Student: A phenylalanine sits at the centre of this site on an RNA-binding protein from Bacillaceae, and a nanobody is modelled against it.

The target sequence is: MAGFDLQNSIINNIIKEERFVTVYTTKKGVPIRCKITGNDKFTLLLDVEGKQQLVFKSGISTISAGKQVIKF

The starting nanobody is: QVQLVESGGGLVQPGGSLRLSCAASGFTGVLRSFGAVGWFRQAPGQGLEAVAAINRDGDSTYYADSVKGRFTISRDNSKNTLYLQMNSLRAEDTAVYYCAAFRESVVNLDGDADYWGQGTLVTVSS

Predicted structure:
């Protein structure tokens, strides 16, 4: 629970600051350059060049935000 | 030869329930080969709306705010079938419902899916 709360706090701060991030998925590894616009228990909502995409957290490998890296 | 075929649509009174099914075919284990699957709907004269989605393992779900608490998405990989249980139906739920599949765990909410069913009509009317 503590690790989830810290990770969730970091993600929510990324949303608040409207930071660009790179999301790496587990299955393909294709990077997604985006802003995170939503965060719930299972999913992130992404803005990818104005298009809304939903990503299941279970399919995320890492999120890179500058030097900061969130590993899933 | 991946195919998605929806069924279970029909006419129902407000407050009623329907269960939609989406049968996936093409090869053994086809449904589990997708990173995510989901339901979209399009009401007359409206754009496409994402309704619900579920990941490969079935342990993570997404619901549009308009259906949370009323609709439940589920899957049975052994039957290659995706389900949408729709309870407490309202007139605004009237739409053609489409099954959609995504090769990856990313769901394009604008409806850019890798595979589509042909749709099943749900009409909620007195």

How do they meet?

Tutor: That residue is target Phe56, surrounded by binder Ala36, Asn55 and Ser60, while CDR3 pairs with the target strand leading up to it. Numbering is sequential along each chain, not an antibody scheme. All structures and outcomes here are computed, and none is measured. Each step starts from the template, the best design so far.

Student: Binder Arg56 lies near target Lys27, and binder Asn108 hydrogen-bonds to target Gln53. What does Arg56Glu/Asn108Ser do to binding?

Tutor: It strengthens predicted binding, and both replacements enter the template. Glu56 forms a salt bridge with target Lys27, while Ser108 only grazes target Gln52 and Gln53. Turning repulsion into attraction is a plausible reason, but neither replacement is tested alone.

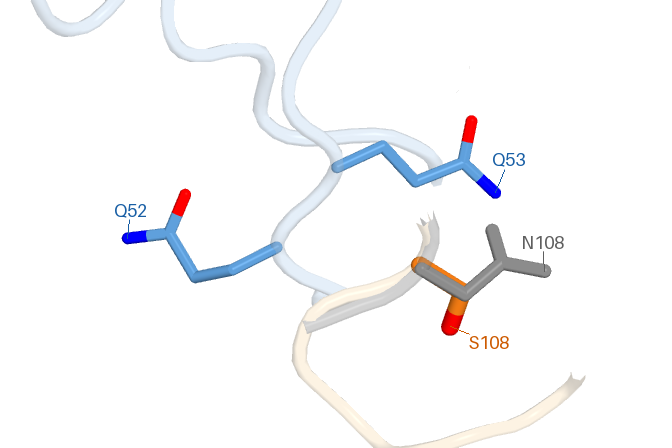
Asn108Ser beside target Gln52 and Gln53, with the old side chain gray, the new one orange and target residues blue. These views use one predicted model apiece and draw its polar contacts as dashes; the text goes by what most predictions agree on, which may be fewer bonds.

Student: Binder Asn55, in CDR2, rests against target Phe56 and hydrogen-bonds to target Ser58. Does Asn55Trp push affinity up or down?

Tutor: Far down, in the prediction. No reliable bound arrangement emerges, so the new contacts are unknown. Tryptophan probably cannot reproduce the small amide's fit and hydrogen bond.

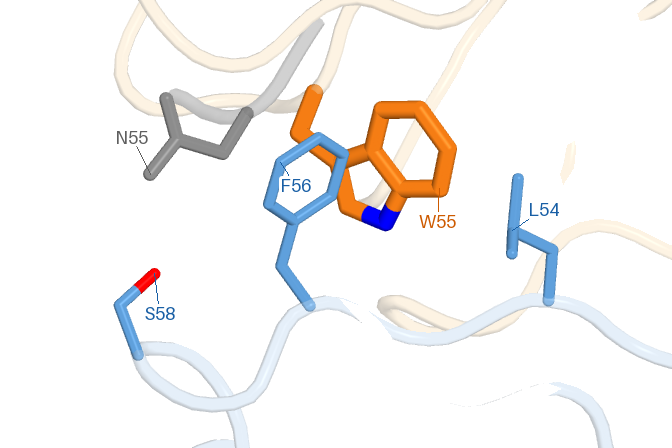
Asn55Trp with target Leu54, Phe56 and Ser58.

Student: Asn55Ile/Asp110Asn changes that same asparagine along with binder Asp110, which touches target Lys51. Suppose I say it impairs recognition. True?

Tutor: True, predicted recognition suffers greatly, and the binder cannot be placed with confidence. Losing the bond to target Ser58 or the negative charge near target Lys51 could each contribute.

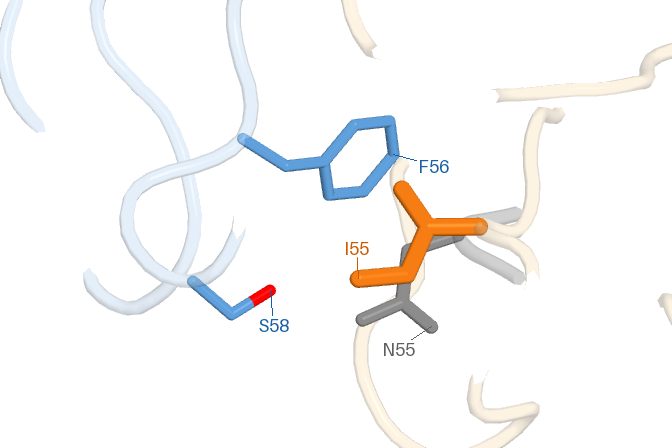
Asn55Ile with target Phe56 and Ser58.

Student: Binder Gly35, in CDR1, hardly reaches target Lys27. Is Gly35Leu favourable or unfavourable?

Tutor: Neither; it looks neutral in the model, so the template keeps glycine. Leucine leans against target Lys27, and binder Glu104 gains a salt bridge with target Lys28, but these contacts bring no evident benefit.

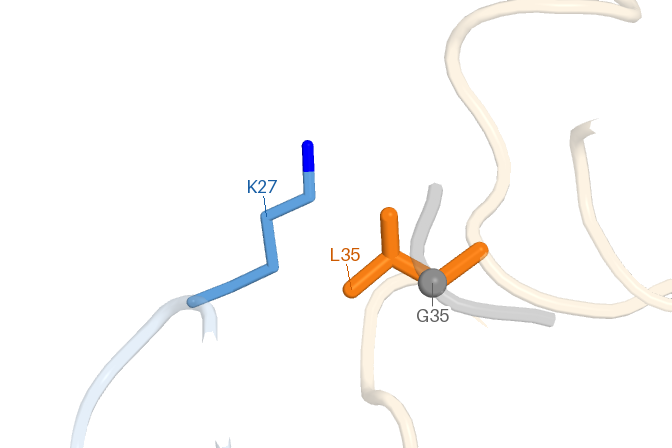
Gly35Leu with target Lys27.

Student: Next door, binder Ala36 touches target Phe56. Does Ala36Trp damage the interface?

Tutor: Yes, binding is expected to suffer badly, and no dependable complex results. A methyl group already reaches the target's ring, so there is probably no room for an indole.

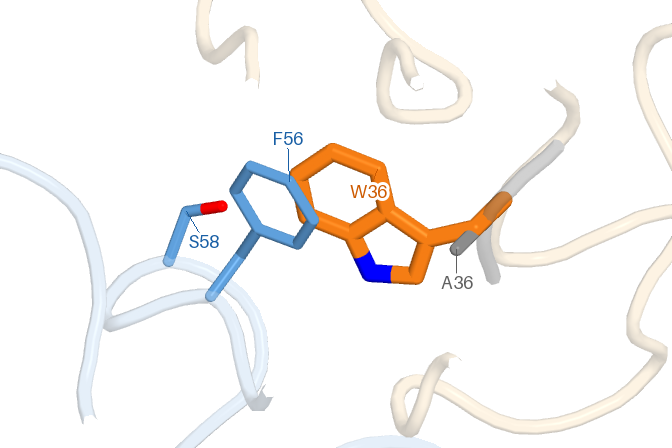
Ala36Trp with target Phe56 and Ser58.

Student: Binder Thr61, in CDR2, only brushes target Phe42, Thr43 and Phe56. What does Thr61Phe do?

Tutor: It strengthens computed binding and joins the template. Phe61 settles against target Phe42. The larger ring likely spans a gap that threonine leaves, burying nonpolar surface on both partners.

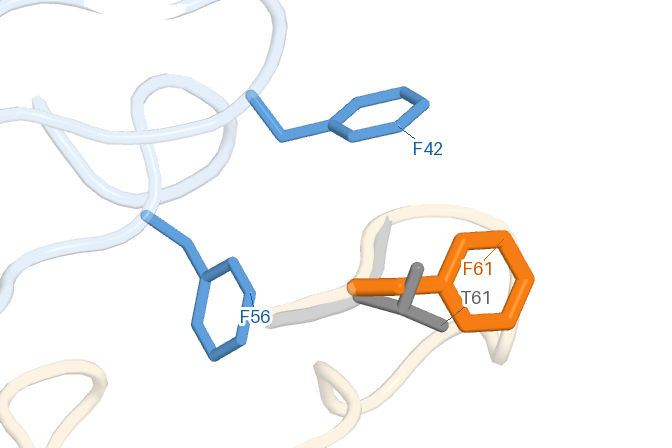
Thr61Phe with target Phe42 and Phe56.

Student: Binder Phe61 now meets target Phe42, and binder Asn55 still engages target Phe56 and Ser58. Which way does Asn55Ser/Phe61Thr move affinity?

Tutor: Down, by prediction. Ser55 keeps touching target Phe56 but lacks the bond to Ser58, and Thr61 scarcely reaches target Phe42. Binder Tyr62 gains contact with target Phe56 without making up the loss. Undoing the previous gain could account for the decline, so serine's share is unclear.

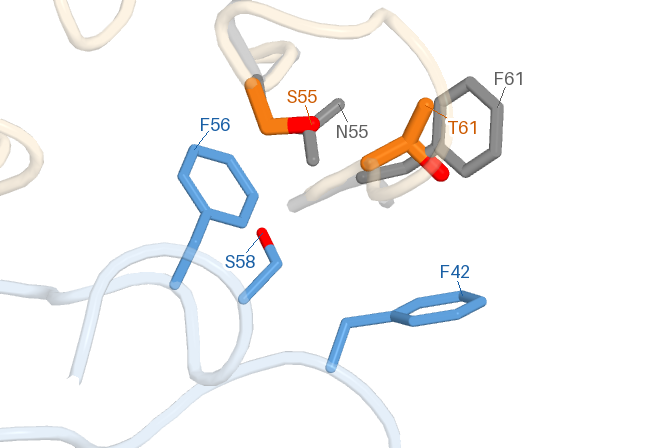
Asn55Ser/Phe61Thr with target Phe42, Phe56 and Ser58.

Student: Binder Arg103, in CDR3, has only glancing contact with target Lys27. Is it true that Arg103Lys impairs recognition?

Tutor: Not true; modelled recognition stays steady, and the template retains arginine. Lysine is just as peripheral and carries the same charge, which probably explains the indifference.

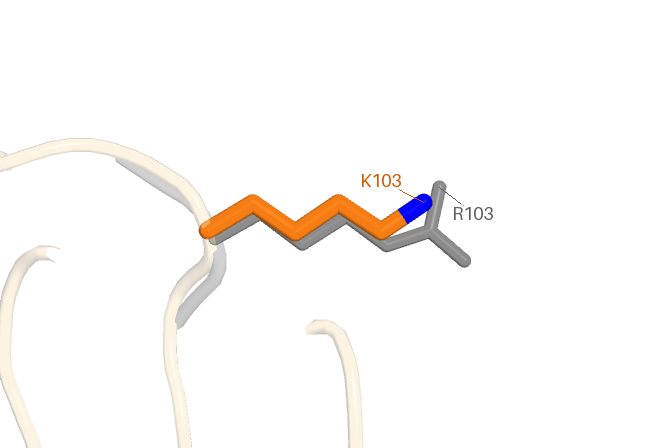
Arg103Lys, with no target residue near enough to be drawn.

Student: Binder Ser105 shares a backbone hydrogen bond with target Phe56. Is Ser105Pro favourable or unfavourable?

Tutor: Strongly favourable in the prediction, and it enters the template. Pro105 keeps that bond and nestles against target Thr25, Lys27 and Gly59. Binder Glu104 gains hydrogen bonds to target Thr25 and the backbone of target Gly29, although binder Val107 loses its packing against target Leu54. Proline can still accept a hydrogen bond through its carbonyl, and its ring likely fills a small hollow while steadying the loop.

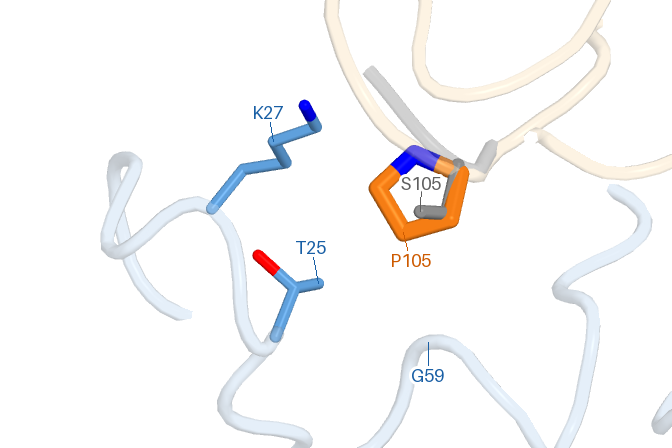
Ser105Pro with target Thr25, Lys27 and Gly59.

Student: Binder Gly35 still just skims target Lys27. Does Gly35Trp harm the interface?

Tutor: Yes, predicted binding suffers greatly. Tryptophan only brushes target Thr26 and Lys27. Binder Glu104 loses its new hydrogen bonds, and binder Pro105 parts from target Lys27, though binder Val107 and Leu109 gain contact with target Leu54 and Leu45, respectively. Since leucine is tolerated here on an earlier template, the bulkier ring may be nudging CDR3 out of position.

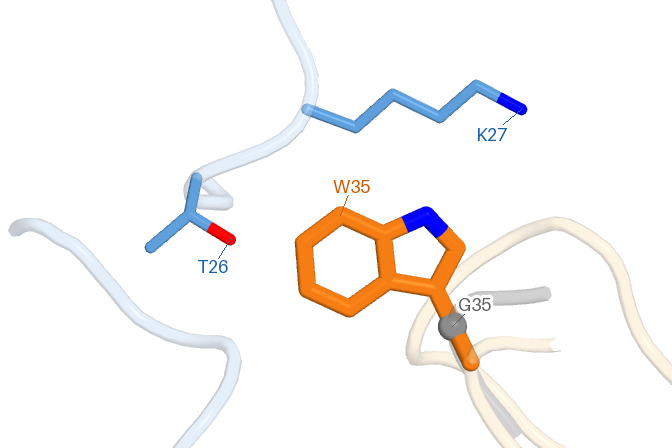
Gly35Trp with target Thr26 and Lys27.

Student: Binder Pro105 lies against target Thr25, Lys27 and Gly59 and bonds to the backbone of target Phe56. What does Pro105Phe do to binding?

Tutor: It sharply weakens modelled binding. Phenylalanine keeps the backbone bond and touches target Thr26, Lys27 and Gly59, but binder Glu104 loses its bonds to target Thr25 and Gly29. This suggests that proline's compact, constrained shape matters more than hydrophobicity alone.

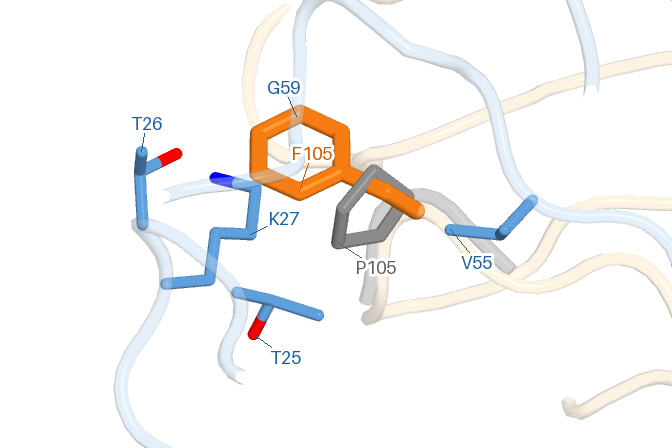
Pro105Phe with target Thr25, Thr26, Lys27, Val55 and Gly59.

Student: With binder Asn55 still engaging target Phe56 and Ser58, does Asn55Ile alone send affinity up or down?

Tutor: Far down, as computed. Isoleucine touches both residues, but its side chain cannot hydrogen-bond. Binder Ala36 also loses target Phe56, and binder Glu56 loses its salt bridge to target Lys27. Asparagine's bond may hold the neighbourhood in place, which fits every replacement tried here.

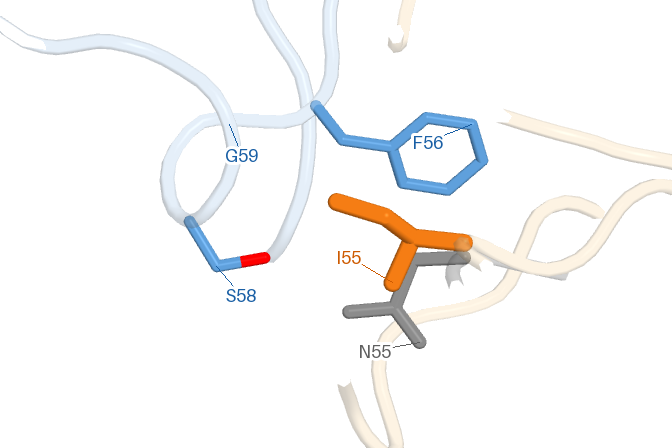
Asn55Ile with target Phe56, Ser58 and Gly59.

Student: Binder Tyr62, in CDR2, rests on target Leu54. Tyr62Ile would impair recognition: true?

Tutor: Not true; predicted recognition is about the same, and tyrosine stays. Isoleucine keeps contact with target Leu54 and adds target Thr43, so an aromatic ring seems dispensable.

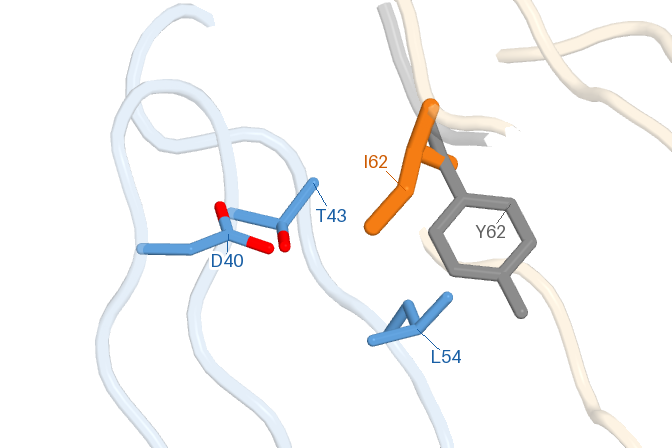
Tyr62Ile with target Asp40, Thr43 and Leu54.

Student: Binder Phe61 touches target Phe42, and binder Val106 lies against target Gln53 and Val55. Is Phe61Lys/Val106Asn favourable or unfavourable?

Tutor: Very unfavourable for computed binding. Lys61 only grazes target Phe42 and Phe56. Asn106 touches target Ile32 and Val55 and hydrogen-bonds to target Gln53, while binder Pro105 and Val107 gain contact with target Val55 and Leu54, respectively. Losing the aromatic pairing, placing a polar amide against nonpolar residues, or both may outweigh those gains.

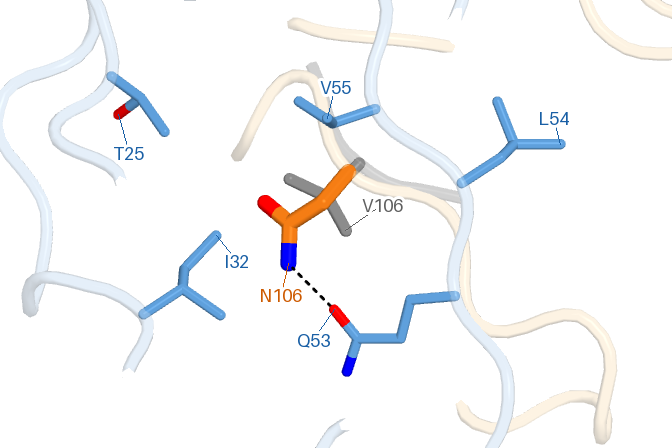
Val106Asn with target Thr25, Ile32, Gln53, Leu54 and Val55.

Student: Returning to binder Tyr62, against target Leu54, does Tyr62Phe damage the interface?

Tutor: No, binding is expected to hold, and the template is unchanged. Phenylalanine meets the same leucine, so the hydroxyl apparently adds little.

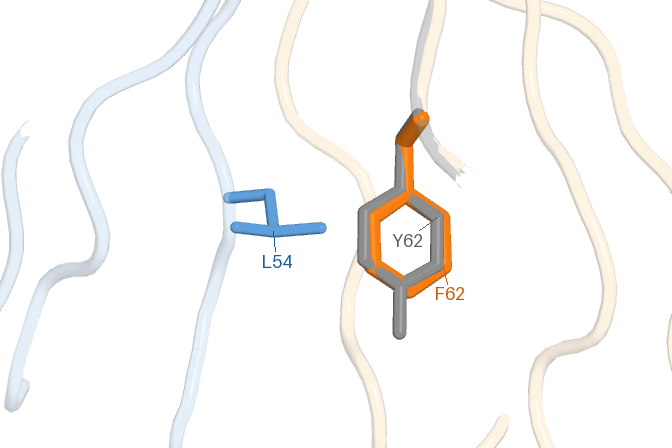
Tyr62Phe with target Leu54.

Student: And what does Tyr62Met do at that same contact with target Leu54?

Tutor: Nothing notable; predicted binding holds steady, and tyrosine remains. Methionine also reaches the leucine, which seems content with various sizeable nonpolar partners.

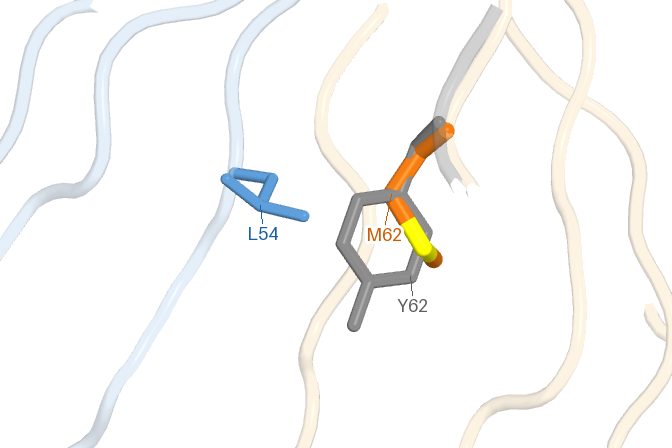
Tyr62Met with target Leu54.

Student: Binder Val107 pairs with target Leu54 through a backbone hydrogen bond. Does Val107Lys raise or lower affinity?

Tutor: It lowers predicted affinity greatly, leaving no trustworthy placement of the binder. Lysine could in principle make the same backbone bond, so that contact does not explain the result. A long, charged side chain may be unwelcome near target Leu54 and Phe56.

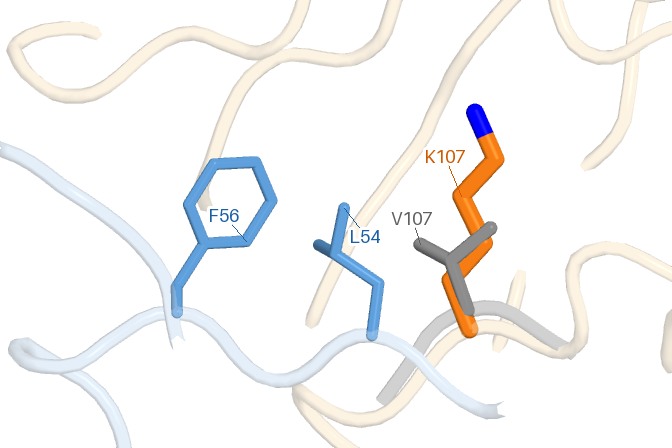
Val107Lys with target Leu54 and Phe56.

Student: Which design comes out best overall?

Tutor: The template carrying Arg56Glu/Thr61Phe/Ser105Pro/Asn108Ser. It is predicted to bind far better than the starting nanobody, with a confidently modelled interface.

Its sequence is: QVQLVESGGGLVQPGGSLRLSCAASGFTGVLRSFGAVGWFRQAPGQGLEAVAAINEDGDSFYYADSVKGRFTISRDNSKNTLYLQMNSLRAEDTAVYYCAAFREPVVSLDGDADYWGQGTLVTVSS

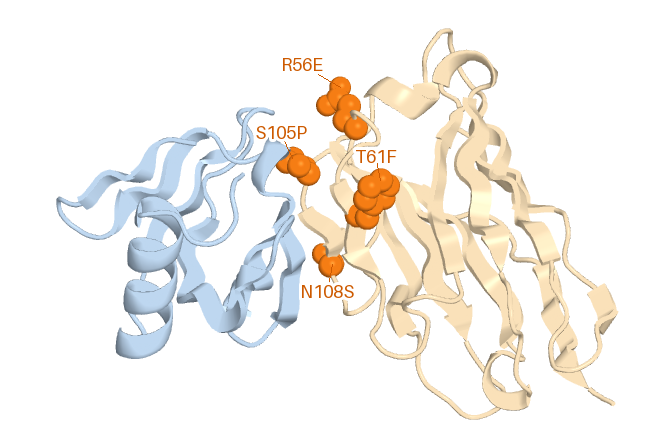
The whole final complex, with the target pale blue, the binder pale orange and the side chains that differ from the start as orange spheres.

Student: So what does this target want from a binder?

Tutor: The predictions favour a close fit around target Phe56, made by small binder residues: Ala36, Ala53, Ser60 and Asn55, whose amide also bonds to target Ser58. They favour an aromatic ring at binder position 61 against target Phe42. A negative charge at binder position 56 suits target Lys27, though its benefit is seen only together with Ser108.

In CDR3, they favour backbone pairing of binder Pro105, Val107 and Leu109 with target Phe56, Leu54 and Gln52, respectively, with nonpolar Val106 alongside. Proline gives the largest gain, perhaps partly by positioning binder Glu104 to bond with target Thr25 and Gly29. Binder position 62 accepts several hydrophobic side chains, and position 103 takes lysine as readily as arginine.

In the binder, the predictions argue against tryptophan at 35 or 36, replacing Asn55, phenylalanine at 105, lysine at 107, and making 61 and 106 polar together.